Fitting a minibinder to a helical face of MIX23

The site on Protein MIX23 from Artemia franciscana poses a mixed chemical problem. Its helices display hydrophobic side chains among lysines, glutamates and an arginine, so a binder must cover greasy surface while accommodating the charges around it. Every structure and outcome described here is computed, and none has been measured.

Target sequence: MPLSCDDFLEFEDNIKKLRTVDDKIIYALNTKIPTESFKAQVDATGSCKALYEELKASHKERLDSIKHCISVSAENVHRLRDKKSTDFPENTNAVKSLKKEQSKLRLLKTEANVEEILQEKTLKTYYERCRSFYKPPDSHF

Starting binder, 88 residues: GKMEFIREKANRIRELRSQIKKAKKKLKKNEHNKKSDEYFNDKVELNTLKMQLVATVQELDDHLDKYFPDGKLQKKYGKLMDVDELFD

Predicted complex (target, then binder):
């Protein structure tokens, strides 16, 4: 189910909950990726591959959700600008609605920036721990 | 009361503006080491502060619209509440 774009604070809370996947993956990297035996190295390759696929899916879901809400909010801004331009200046509700939607769009764009920074940081940790065991085929890290 | 809310939010906005100025300065000072954990954390902190400022400004603006609808207080606090330059 896609996240609701109606309330930014609710959306942000839901994105923060989805970000706990990164914490779980970091924990798994620290506890399941061994450094010592040949047999443990075989298990580590499979584990690194599985963790990468889980991380990739989670990161895609989160970024797509933010970009979707940016698109929805941008459409709403255009719609509200058209309404403002056809209304005489006494329509202060249309002006207030436009101002609020523009603020929401700014917040969503900032959230996308934060998400990209957090994704890069988690991927850096993933690569440092898994570079000896598995190199993802679509990686440019 | 209604005026105390305004004072509290205005003070918070001033604090956030000061923190954003310091965070921008720190980020620029460290831009030579863009792969460091410190630089990543500085970028997250700056964007988090920007989000807090926009949210706080919206709270104050909504409060003024609700309880002081003549627009005089929006005009008085207009410069303090102007966040457009943060997103250029």
């Amino acid at each position: 189910m896609p996240l609701s774009c109606d309330d930014f604070l609710e959306f942000e809370d839901n994105i923060k909950k989805l970000r706990t996947v990164d914490d779980k993956i970091i924990y798994a990297l620290n506890t399941k990726i061994p450094t010592e035996s040949f047999k443990a190295q075989v298990d580590a390759t499979g584990s690194c591959k599985a963790l990468y696929e889980e991380l990739k899916a989670s990161h895609k879901e989160r970024l797509d959700s933010i970009k979707h809400c940016i698109s929805v909010s941008a459409e709403n801004v255009h719609r509200l600008r058209d309404k403002k331009s056809t209304d005489f200046p006494e329509n202060t509700n249309a002006v207030k609605s436009l101002k609020k939607e523009q603020s929401k769009l700014r917040l969503l764009k900032t959230e996308a920036n934060v998400e990209e920074i957090l994704q890069e940081k988690t991927l850096k940790t993933y690569y440092e721990r898994c570079r000896s065991f598995y190199k993802p085929p679509d990686s440019h890290f | 009361g209604k005026m105390e809310f305004i004072r509290e939010k205005a003070n918070r906005i001033r604090e956030l503006r000061s923190q954003i100025k310091k965070a921008k300065k720190k980020l620029k000072k460290n831009e030579h080491n863009k792969k460091s954990d410190e630089y990543f954390n500085d970028k997250v902190e700056l964007n988090t502060l920007k989000m807090q400022l926009v949210a706080t400004v919206q709270e104050l603006d909504d409060h003024l619209d609700k309880y002081f609808p003549d627009g005089k207080l929006q005009k008085k606090y207009g410069k303090l509440m102007d966040v457009d330059e943060l997103f250029d």

The binder docks mainly through its second helix. Its Phe40, Val44, Met51 and Val54 cover the middle of the site, while its Asp37, Asp61 and Asp62 pair with target lysines at either end. From the fourth helix, Asp84 and Phe87 meet target Arg106. Each variant is made from the best design so far, called the parent, and edits always refer to binder residues.

The first variant combines p.Asp65Glu and p.Phe87Tyr, and scores below the parent. Binder Asp65 originally rests against target Lys96, and Phe87 against target Arg106. Both edits are conservative, yet the model cannot place the variant confidently, and their effects cannot be separated.

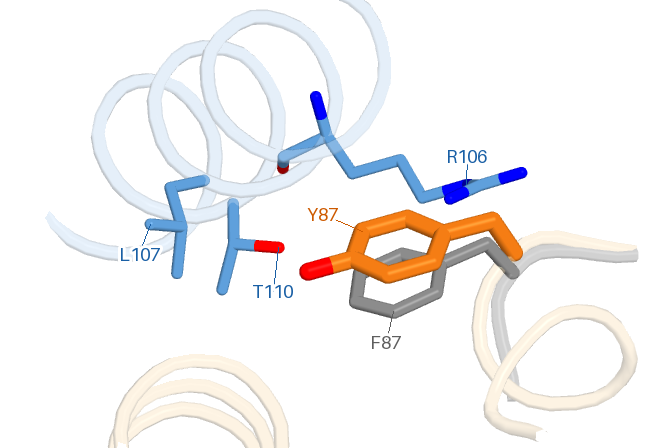
The p.Phe87Tyr edit, overlaid on the parent's pose, with the old side chain gray, the new one orange, and target Arg106, Leu107 and Thr110 blue. Dashes in these pictures mark polar contacts in a single prediction; the discussion ignores those that don't recur across predictions.

With p.Asn41Asp and p.Asp61Glu, predicted affinity is about the same. Position 41 trades a hydrogen bond to target Lys121 for a salt bridge, and the longer acid at 61 keeps its bridge to target Lys99. Exposed charge pairs compete with water, which may be why the new one brings no evident gain.

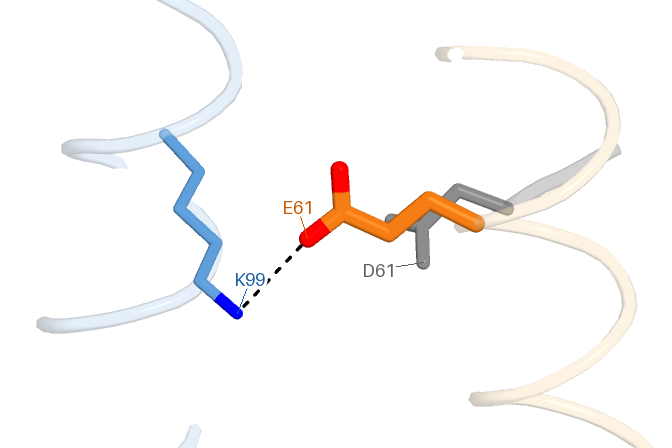
The p.Asp61Glu edit beside target Lys99.

The variant carrying p.Phe40Tyr scores level with the parent. The ring still lies against target Ile117 and Glu120, and its new hydroxyl hydrogen-bonds to that glutamate. The bond may only repay the cost of stripping water from both partners.

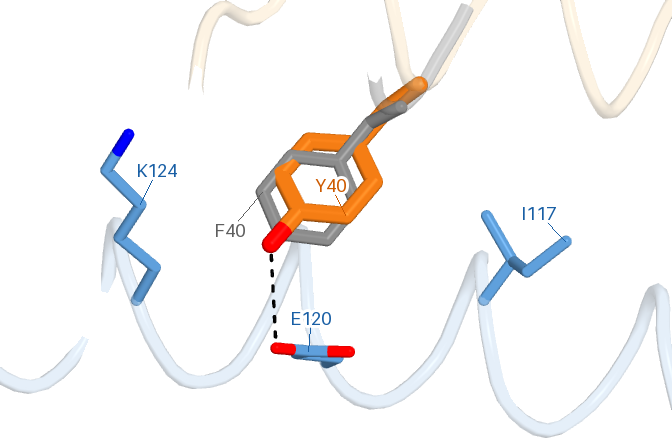
The p.Phe40Tyr edit with target Ile117, Glu120 and Lys124.

After p.Asp37Thr, the binder is predicted to bind more weakly. The parent's aspartate forms a salt bridge with target Lys124, whereas the variant has no reliable docking. Threonine is neutral, so the likely cause is a lost electrostatic anchor at this end of the helix.

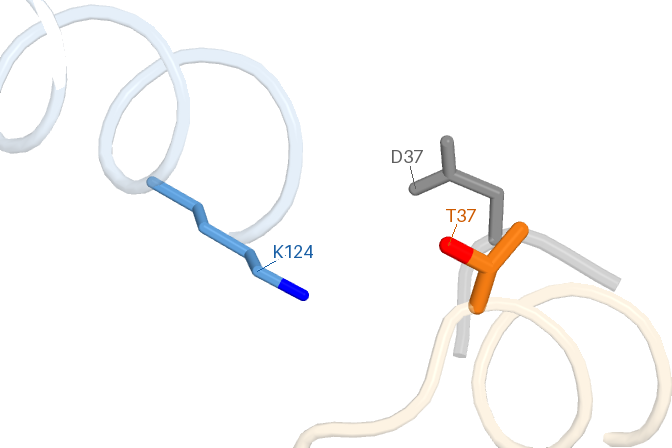
The p.Asp37Thr edit near target Lys124.

Making p.Asp65Gln alone lowers predicted affinity. The aspartate lies against target Lys96, and with glutamine the binder's placement becomes uncertain. A short acid may suit this lysine-rich neighbourhood even without a salt bridge.

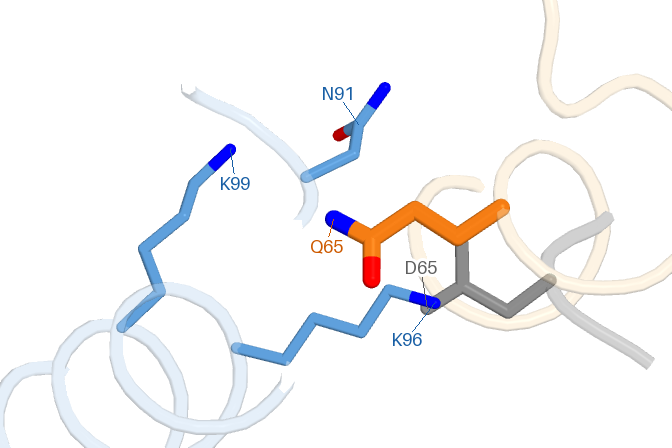
The p.Asp65Gln edit with target Asn91, Lys96 and Lys99.

The pair p.Asp61Tyr and p.Asp84Arg scores far below the parent. These aspartates had formed salt bridges with target Lys99 and Arg106, respectively, and no trustworthy pose remains. Removing both acids and putting a positive charge opposite an arginine plausibly explains the drop, though each edit's share is unknown.

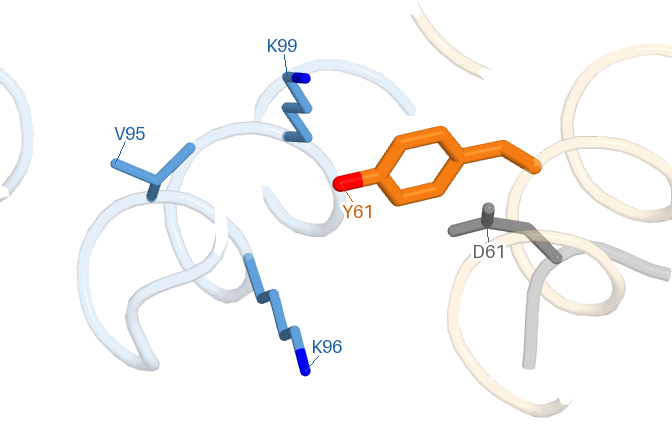
The p.Asp61Tyr edit with target Val95, Lys96 and Lys99.

A variant with p.Asp62Val and p.Phe87Ser is far less likely to bind, by the model. In the parent, Asp62 pairs with target Lys100 and Phe87 leans on target Arg106. Valine has no charge and serine no broad ring, so either loss could be why the model fails to settle on a complex.

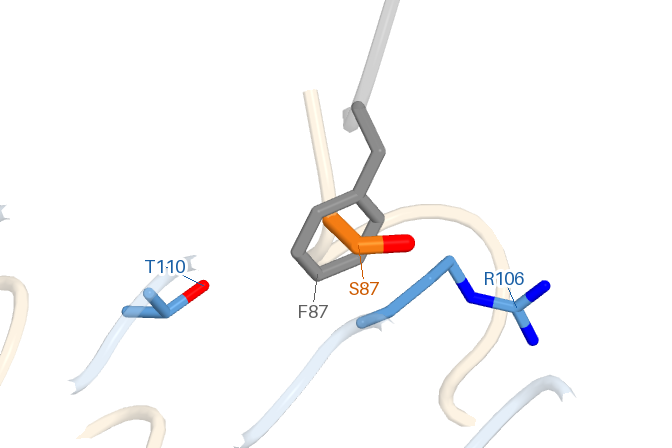
The p.Phe87Ser edit near target Arg106 and Thr110.

With p.Val44Leu, predicted affinity is higher. Valine touches target Ile117 and Leu118, while leucine reaches target Val114 and Leu118. Elsewhere, binder Asn41 loses its hydrogen bond to target Lys121, and binder Asn47 its contact with target Val114. Leucine's longer reach and greater preference for helices may outweigh those losses. This variant becomes the parent.

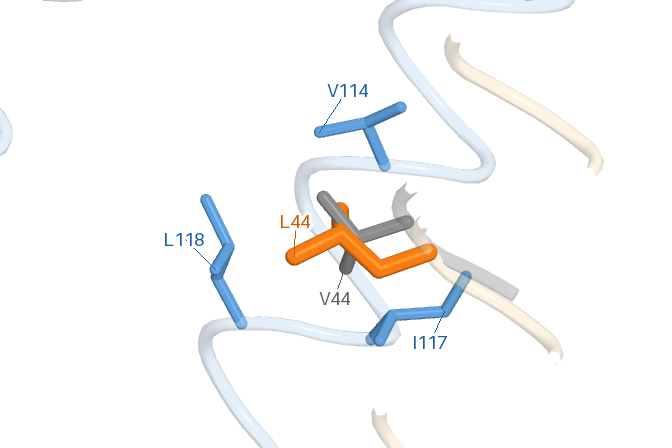
The p.Val44Leu edit with target Val114, Ile117 and Leu118.

The variant carrying p.Phe40Leu is predicted to bind more tightly. In the current parent, the ring contacts target Ile117, Glu120 and Lys121, and leucine gives up the isoleucine. Binder Asn41 regains its hydrogen bond to target Lys121, and binder Asp61 now lies against target Lys99. The smaller side chain may let the whole helix seat better. The edit is carried forward.

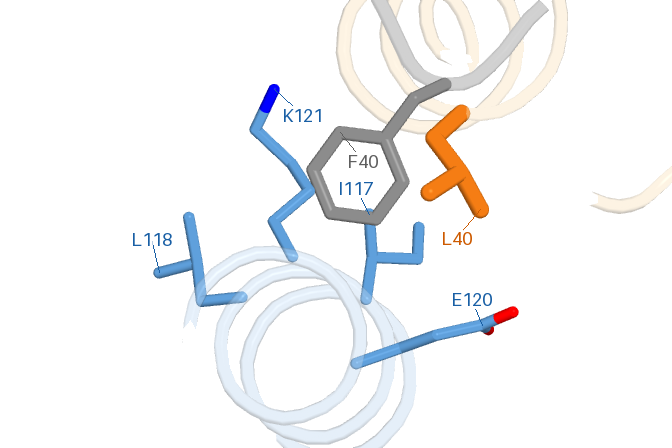
The p.Phe40Leu edit with target Ile117, Leu118, Glu120 and Lys121.

Combining p.Val54Thr and p.Asp65Glu lowers predicted affinity. Threonine keeps valine's contact with target Leu107, while glutamate turns a glancing touch on target Lys96 into close packing and a salt bridge. The contacts alone do not explain the decline. A hydroxyl beside leucine may be costly, or position 65 may prefer the shorter acid.

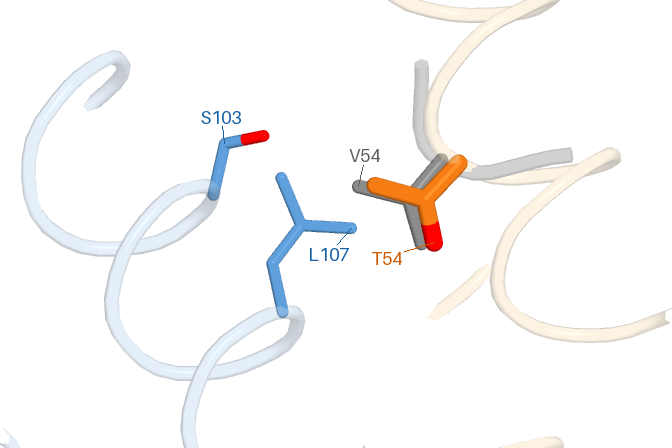
The p.Val54Thr edit near target Ser103 and Leu107.

Together, p.Ala55Lys and p.Gln58Met score above the parent. Alanine made no lasting contact, but lysine lays its hydrocarbon stem against target Phe8, Leu9 and Leu107 and forms a salt bridge with target Glu12. Methionine replaces glutamine's hydrogen bond to target Ser103 with packing, and binder Asp61 loses its packing against target Lys99. The enlarged footprint is a plausible explanation, although neither edit is tested alone. Both enter the parent.

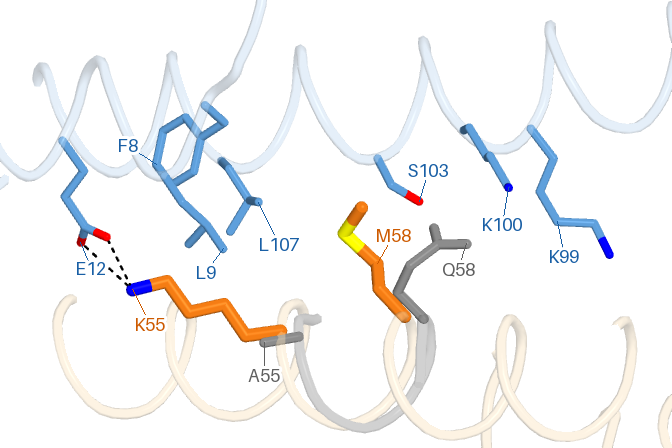
The p.Ala55Lys and p.Gln58Met edits among target residues including Phe8, Leu9, Glu12, Ser103 and Leu107.

With p.Asn30Gly and p.Lys50Leu, the design is about as likely to bind, by the model. Position 30 has no stable target contact in either form, and the new leucine only grazes target Thr110, which the lysine did not engage. Neither edit is kept.

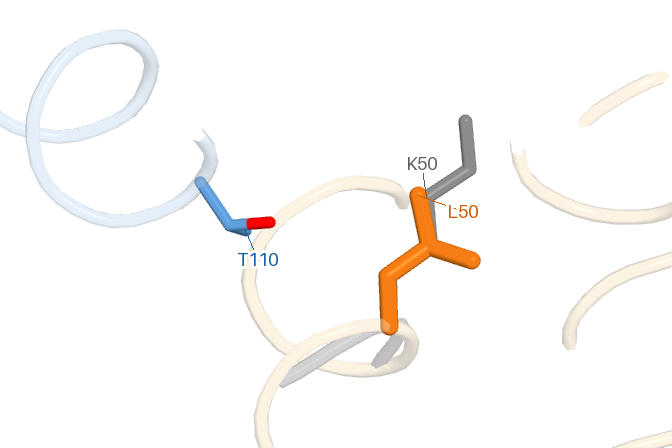
The p.Lys50Leu edit beside target Thr110.

On its own, p.Asn41Asp scores on a par with the parent. The hydrogen bond to target Lys121 again becomes a salt bridge, suggesting that an amide serves this lysine as well as an acid. Asparagine stays.

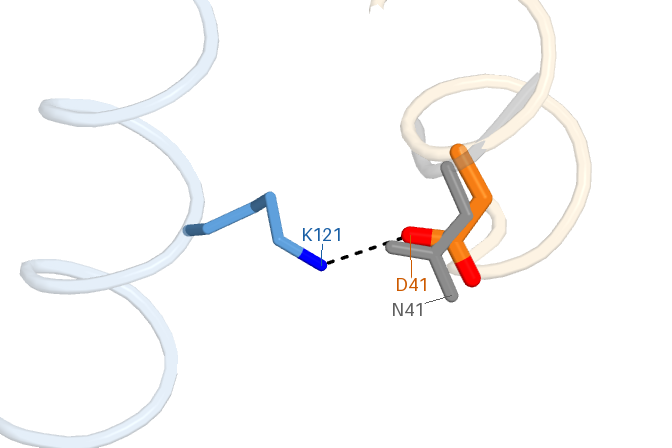
The p.Asn41Asp edit beside target Lys121.

After p.Lys2His, predicted affinity is essentially unchanged. Neither side chain at this first-helix position engages the target steadily, and the parent is retained.

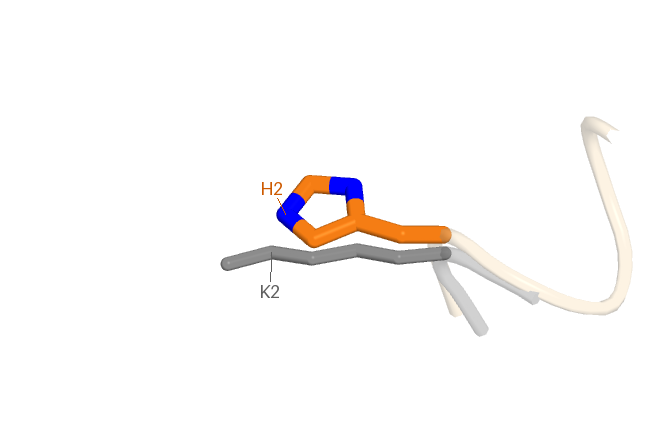
The p.Lys2His edit, with no target residue close enough to draw.

The pair p.Arg7Leu and p.Asn41Asp is predicted to bind about as tightly as the parent. Position 7, in the first helix, stays out of the interface, and the aspartate repeats its pairing with target Lys121. The parent stands.

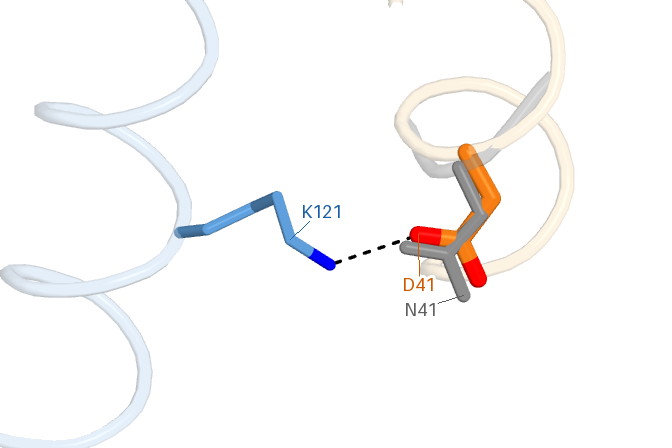
The p.Asn41Asp edit of this pair, with target Lys121.

The variant carrying p.Arg12Glu scores about the same as the parent. Neither residue holds a target contact, so added negative charge seems to do little away from a partner. The edit is not kept.

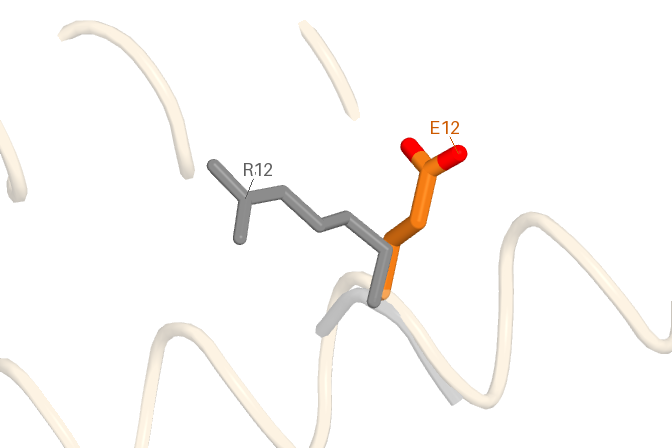
The p.Arg12Glu edit, with no target residue within drawing range.

With p.Asp42Asn and p.Thr48Arg, predicted affinity holds steady. Neither original residue engages the target, nor does the asparagine. The arginine brushes target Val114 and Leu118, and binder Asp61 regains its packing against target Lys99, apparently to little effect. The parent is retained.

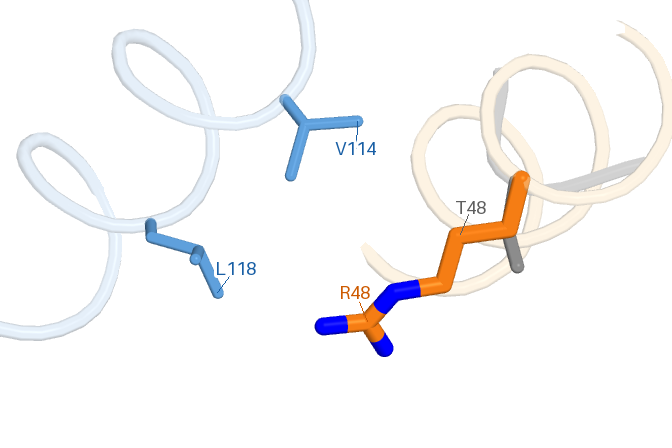
The p.Thr48Arg edit near target Val114 and Leu118.

The best design overall carries p.Phe40Leu, p.Val44Leu, p.Ala55Lys and p.Gln58Met. It scores far above the starting binder, and its interface is predicted with confidence.

Final sequence: GKMEFIREKANRIRELRSQIKKAKKKLKKNEHNKKSDEYLNDKLELNTLKMQLVKTVMELDDHLDKYFPDGKLQKKYGKLMDVDELFD

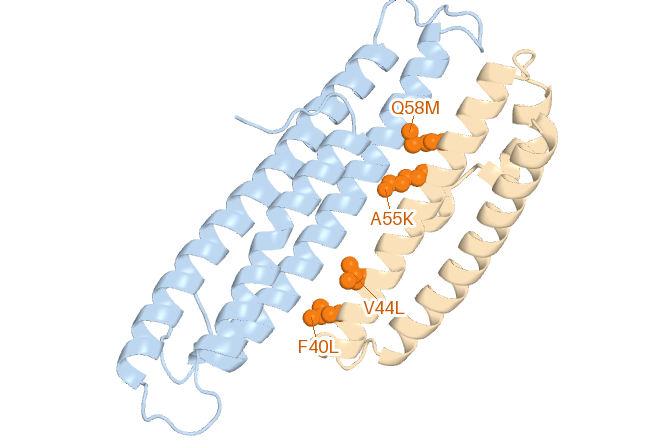
The final complex, with the target pale blue, the binder pale orange and the side chains that differ from the start as orange spheres.

Against this target, the predictions favor a helix with an aliphatic middle and acidic ends. In the middle, they favor leucine at binder position 40, against target Glu120 and Lys121, and at 44, against target Val114 and Leu118. Binder Met51 and Val54 continue the nonpolar stripe. Binder Lys55 and Met58 are favored as a pair, with the lysine crossing hydrophobic surface to reach target Glu12.

At the edges, the predictions favor keeping acids at binder positions 37, 61, 62 and 84, opposite target Lys124, Lys99, Lys100 and Arg106, along with binder Asp65 and Phe87. Single edits support this at 37 and 65, while the other positions are judged only from paired edits. Removing these acids, shrinking the ring at 87 or making 54 polar therefore looks best avoided. Extra polar bonding at 40 or 41, and edits away from the interface, bring no clear predicted benefit.